# Refining a minibinder against a Pseudoalteromonas alkylhydroperoxidase

The target was an alkylhydroperoxidase from Pseudoalteromonas, possibly a single domain of it. Its site was a helical surface mixing hydrophobic, polar and charged side chains, faced mainly by helix 2 of a 75-residue minibinder.

Target sequence: MHSINYHQLAPNALNILLQQEAYLKNAFNDSQWLSLTLWDLVKMRVSQMNRCAYCIEMHSQSALAQGESLERLLALNAWQNSSLFTKSEKAILHWAERITNNADVGSEELSELREHLDERSICDLTFAINAINSWNRVARAFNS

Starting binder: NKKEELRQMIRMMMSKLEHFLEALKEVKKEADDEDDDDLAASVSKVINALTVFLVFFEHQDFFLKRQLREEEDDD

Structure prediction before any mutation:
């Protein structure tokens, strides 16, 4: 079956996603509570959960280029039991996994995030998690 | 090959955009430190626009890298 070239056939839809990506890049880079390294970590973990090989390759290369360690990337799928990740990173990864799995979230999960992030950062993080899920689903749907 | 040429042009543009964005972010910081709200807003608009181009080029660079690898594997 021929793969659909969504880059060629739906460039305007893709461009809308790229505009959100640009917002998130600046939001994570300019934040006291977030970082580009954290953003790549979240994108990598969500891409692993969604089994997007294209996305895993892209985000692992970006993370390494930003100075992330190969050791942390290799341990990421077992982050909960690893001492390589901080309490803040684990709270963020937990949040990313619950959003990705469509699990119920409530005041307890949000309270854990508030220990590490201000409310603006929690919003940006949540939109970033949704954005990478959207990218993963498009890439997976069309074998890109 | 034309895809390789385009990719190299894109990588050159990415490098120049990154350098320019770094400089603009310093101007933004100085404007904020001096409470020059009009300059800060104008610079922010330019930063935002150029960041969209940078992200676009990053995705095209990766896309082309993958296509070139697939062509090599197909021989």

All structures and binding outcomes described here were computed, not measured. Each variant added binder mutations to the baseline, meaning the best design up to that point.

## Variant 1

F62Y, K65M and R66L changed the end of helix 2. F62 had rested against target Y54, E57 and M58, K65 had hydrogen-bonded to target Q61, and R66 had touched target Y54 and paired with E57. The result was a large predicted loss. No reliable complex emerged, possibly because two polar links were removed together.

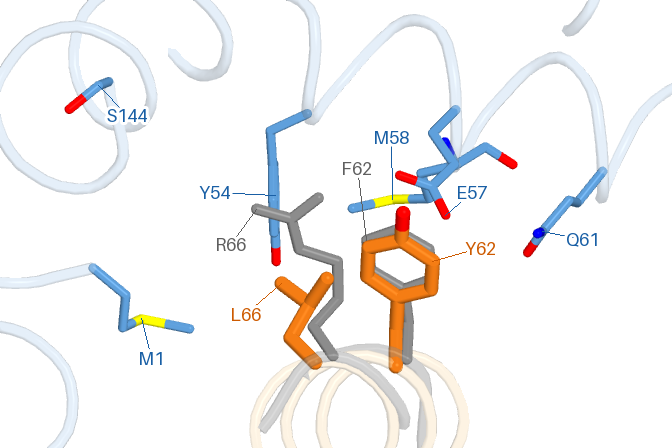
F62Y and R66L are shown near target Y54, E57 and M58, with old side chains gray, new ones orange and target residues blue. Each close-up shows one of several predicted models, with close polar atoms joined by dashes; the text follows the consensus of the predictions, so the two can differ.

## Variant 2

T51S, E58R and Q60D came next. T51 had contacted target A22, K25 and N26, E58 had formed a salt bridge with target K25, and Q60 had grazed target H7. The variant came out far behind in the prediction. Its placement was uncertain, but reversing the charge at position 58 plausibly repelled the target lysine.

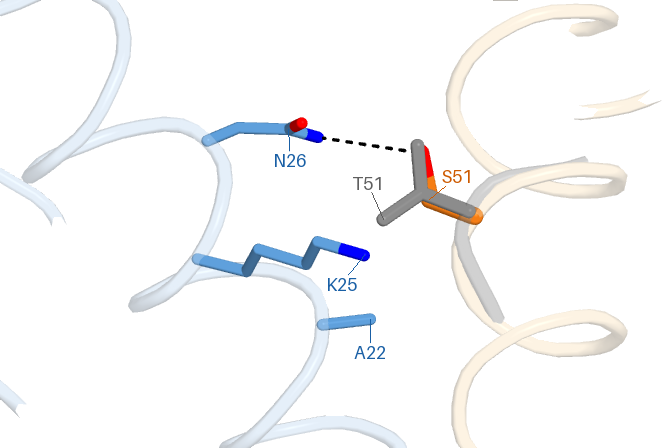
T51S is shown beside target A22, K25 and N26.

## Variant 3

V55N, E58I and F62W replaced a valine lying on target E21 and A22, the partner of target K25, and the ring on target Y54, E57 and M58. This design was far inferior by the score. Without a dependable bound structure, lost hydrophobic packing, a missing salt bridge and an oversized ring all remained possible causes.

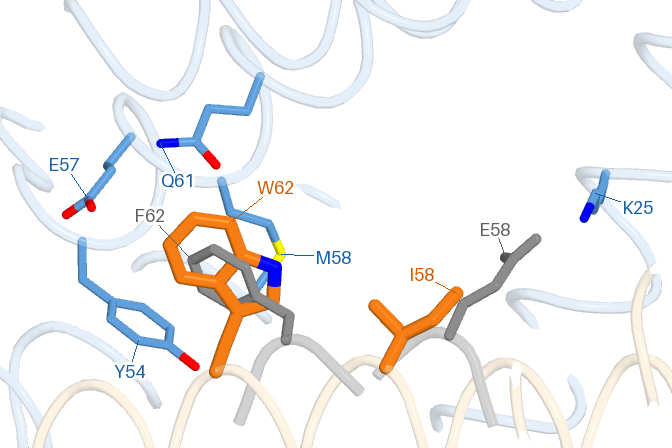
F62W and E58I appear with target K25, Y54, E57 and M58.

## Variant 4

F56I, H59F and R66S were combined. F56 and H59 had both touched target L18, H59 also reached target M58 and W135, and R66 had engaged target Y54 and E57. A large predicted loss followed. The binder could not be placed confidently, though serine would be unable to keep the salt bridge to target E57.

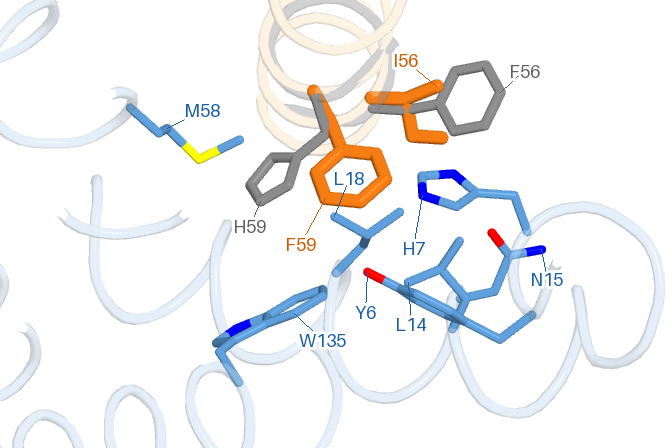
H59F and F56I are drawn near target L18, M58 and W135.

## Variant 5

E58D, F62V and R66Q shortened three side chains, the first paired with target K25 and the others lying against target Y54 and E57. The variant fell far behind in the prediction, leaving the starting design as baseline. No trustworthy arrangement was found; the shorter residues may have failed to reach their partners.

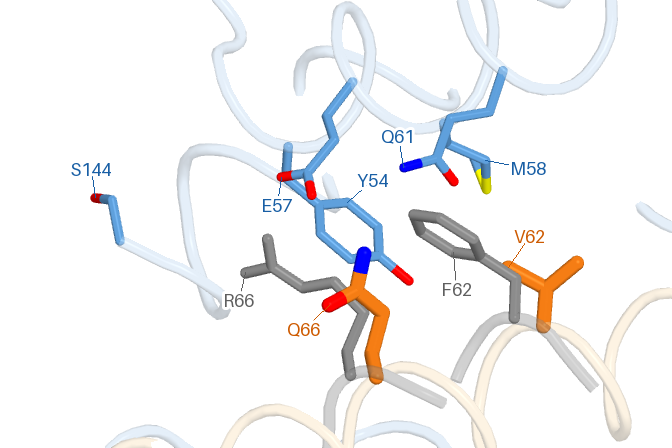
F62V and R66Q appear beside target Y54, E57 and M58.

## Variant 6

L54E, Q60M and F63M altered peripheral contacts: L54 had brushed target K25, while Q60 had grazed target H7 and F63 had leaned on it. This brought a predicted gain and became the baseline. E54 formed a salt bridge with target K25, M60 had no lasting contact, and M63 only skimmed target H7 and Y54. The added charge pair was the likeliest contributor, although it was never tested alone.

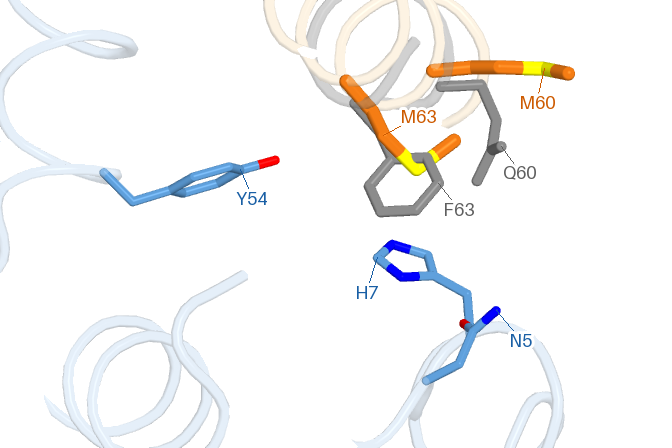
F63M and Q60M are shown with target N5, H7 and Y54.

## Variant 7

T51F and V55I enlarged two residues resting on target A22; T51 had also hydrogen-bonded to target N26. The pair was far inferior by the score. F51 kept its neighbors but lacked the hydrogen bond, and I55 touched target L18 while binder H59 lost contact with it. This patch may have had little room for extra bulk.

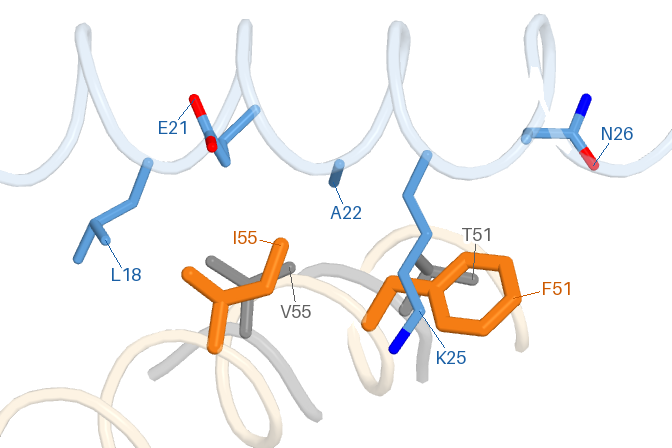
T51F and V55I are drawn against target L18, A22 and N26.

## Variant 8

M9D and K25R lay in helix 1, where M9 had no stable target contact and binder K25 hydrogen-bonded to target N26. The outcome was a predicted loss. R25 kept that bond and D9 stayed off the interface, so the contacts offered no explanation. Aspartate, a poor helix former, may have unsettled the binder itself.

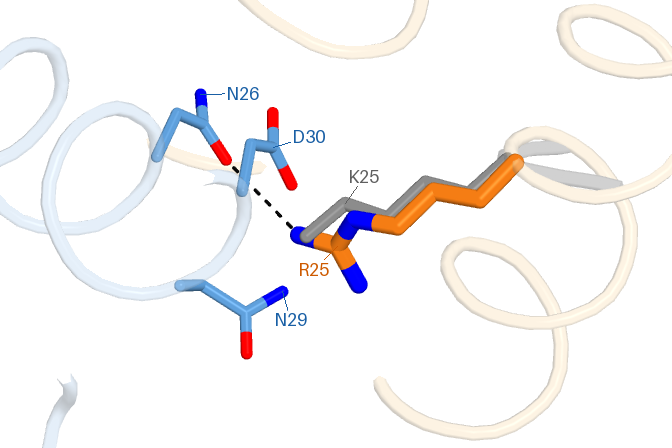
Binder K25R appears near target N26, N29 and D30.

## Variant 9

K25R was now paired with H59R. The lysine had bonded to target N26, and the histidine had sat against target L18, M58 and W135. The variant came out ahead in the prediction, and both mutations were kept. R25 preserved its bond, while R59 gave up target L18, retained M58 and W135, and formed a salt bridge with E21. Arginine's long stem and charged tip probably suited this mixed patch, though H59R was not isolated.

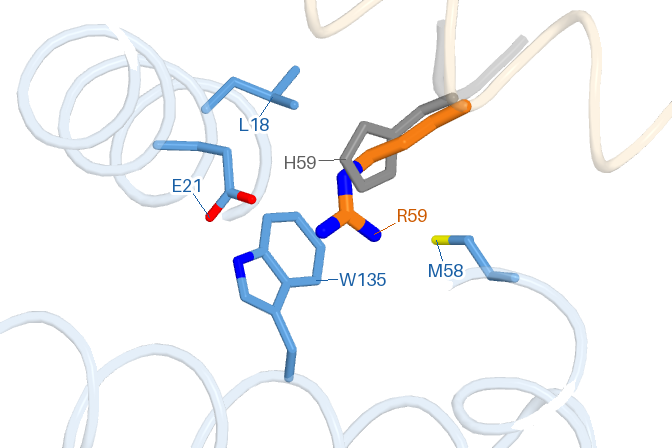
H59R is shown among target L18, E21, M58 and W135.

## Variant 10

R7L changed a residue outside the interface, and K65R changed the hydrogen-bond partner of target Q61. The variant was about level by the score, so the baseline stayed. L7 made no steady contact and R65 bonded to the same glutamine, suggesting that either long donor could serve.

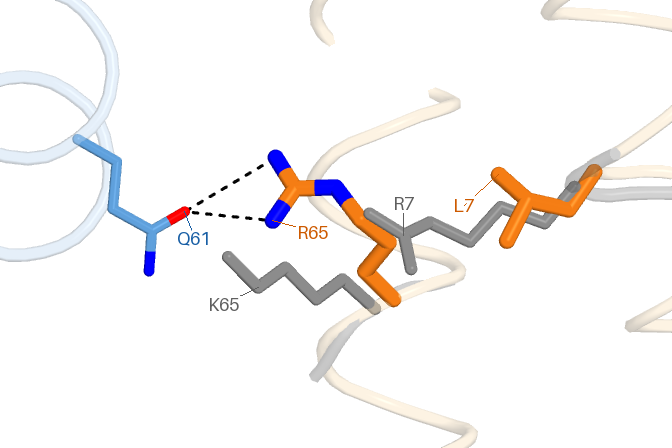
K65R and R7L are drawn with target Q61.

## Variant 11

D35G, N48F and M63Y replaced a noncontacting loop residue, a hydrogen-bond partner of target N26, and a light contact with target H7 and Y54. This design was inferior by the score. F48 lay against target Q19, A22 and Y23, Y63 grazed target Y54, and binder R59 lost target M58. The new packing may not have repaid the lost hydrogen bond.

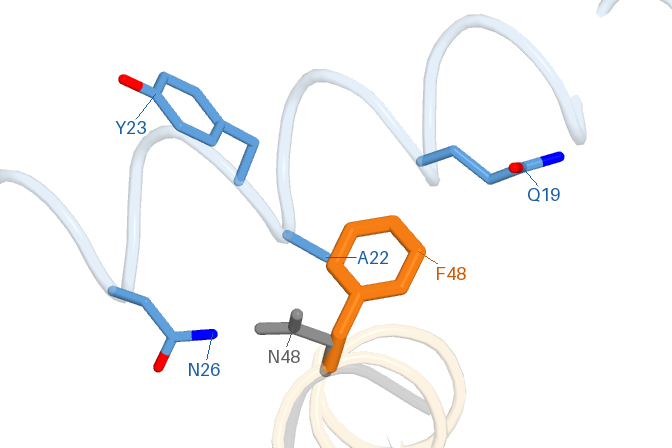
N48F appears beside target Q19, A22, Y23 and N26.

## Variant 12

V52I enlarged a residue on target Q19 and A22, while F62V shrank the one on target Y54, E57 and M58. The predicted loss was large. Both kept their partners, and binder K65 even gained a salt bridge with target E57. The same neighbors need not mean the same fit: valine probably covered less surface than the ring, or isoleucine crowded its patch.

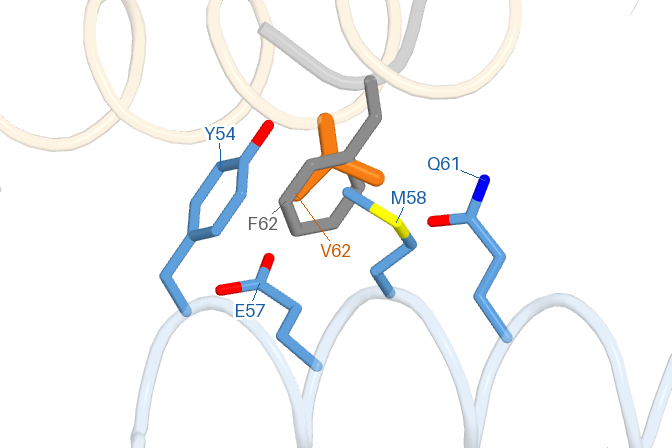
F62V is shown against target Y54, E57 and M58.

## Variant 13

L6E, F56Y and R66H were tried together. L6 had no steady target partner, F56 had touched target L18, and R66 had contacted target Y54 and E57. The prediction was essentially unchanged, and the baseline stood. Y56 still touched target L18, while H66 kept only target Y54. The lost salt bridge may have been dispensable because binder R69 also paired with target E57.

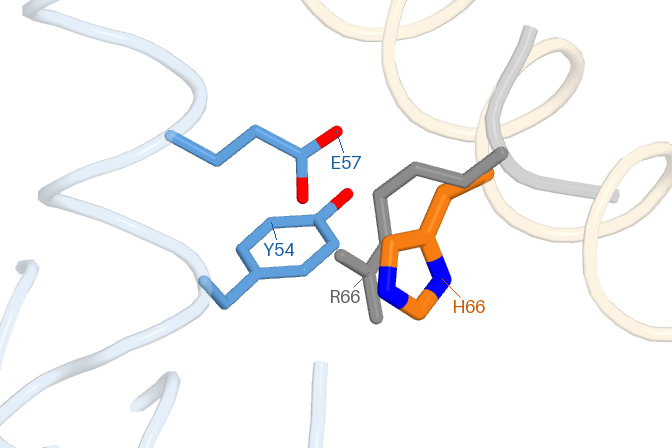
R66H is drawn beside target Y54 and E57.

## Variant 14

K16M and K28R in helix 1 joined D35G in the loop; none of the old residues had consistently touched the target. The variant was superior by the score, and all three mutations were carried forward. Only R28 gained a contact, a salt bridge with target D30. Arginine's reach plausibly helped, although effects of the other two on the fold could not be excluded.

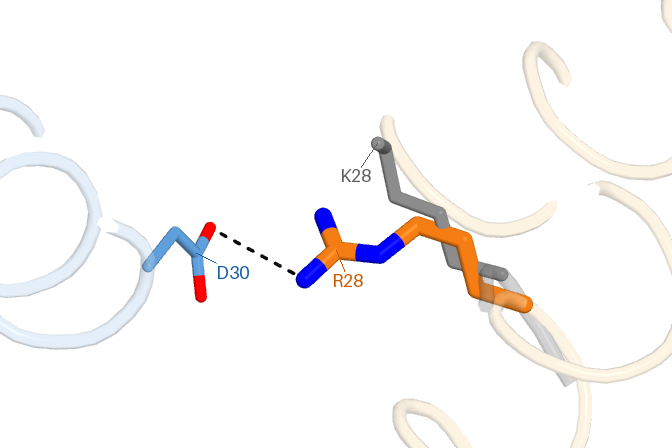
K28R appears with target D30.

## Variant 15

R28Y, E54Y and R69E replaced the salt-bridge partners of target D30, K25 and E57, respectively. The design came out far behind in the prediction. Y28 lost contact, binder Y54 merely rested on target K25, and E69 sat near the like charge of target E57. Binder V55 also slipped off target L18. Lost charge complementarity was the probable cause.

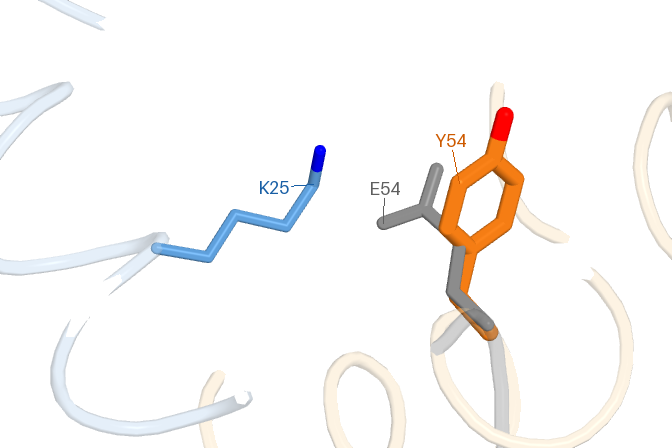
Binder E54Y is shown next to target K25.

## Variant 16

K3L, N48F and F56Y changed a noncontacting lysine, an asparagine bonded to target N26, and the ring on target L18. They produced a large predicted loss. L3 stayed off the interface, F48 traded the hydrogen bond for packing against target A22 and Y23, and Y56 added a hydrogen bond to target N15. N48F was the leading suspect, since it also featured in variant 11, whereas F56Y seemed tolerated in variant 13.

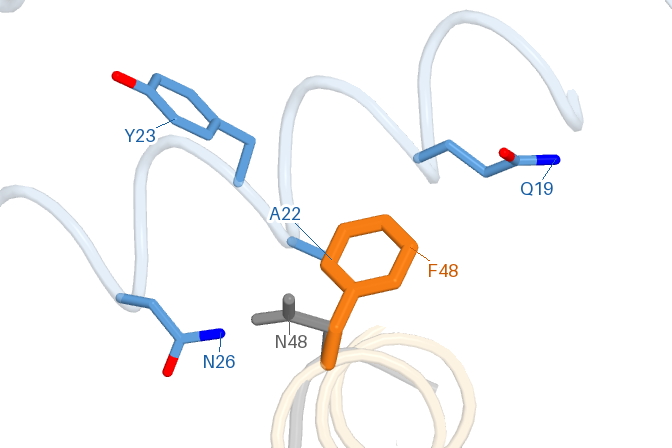
N48F is drawn near target Q19, A22, Y23 and N26.

## The final design and what the target favored

Variant 14 was the best overall, far ahead of the start in the prediction. It carried K16M, K25R, K28R, D35G, L54E, H59R, Q60M and F63M.

Final binder: NKKEELRQMIRMMMSMLEHFLEALREVRKEADDEGDDDLAASVSKVINALTVFEVFFERMDFMLKRQLREEEDDD

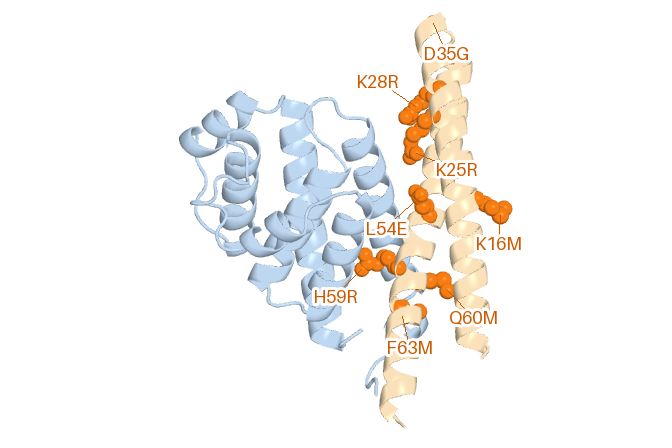
The final complex shows the target in pale blue, the binder in pale orange and the mutated side chains as orange spheres.

The predictions favored a helix presenting compact T51, V52 and V55 around target A22, an aromatic residue at 56 on target L18, and F62 on target Y54, E57 and M58. Binder R59 covered target M58 and W135, although its salt bridge with target E21 was absent from the final model.

Around this core, they favored matched polar groups: acids at binder positions 54 and 58 for target K25, and arginines at 28 for target D30 and at 66 and 69 for target E57, with some latitude at 66. Binder R25, N48 and T51 hydrogen-bonded to target N26, and lysine or arginine at 65 served target Q61.

Because mutations always came in groups, the cautions remained inferences. The predictions disfavored bulky rings at binder positions 48 and 51, replacing F62, removing several salt bridges at once, and placing like charges opposite target K25 or E57.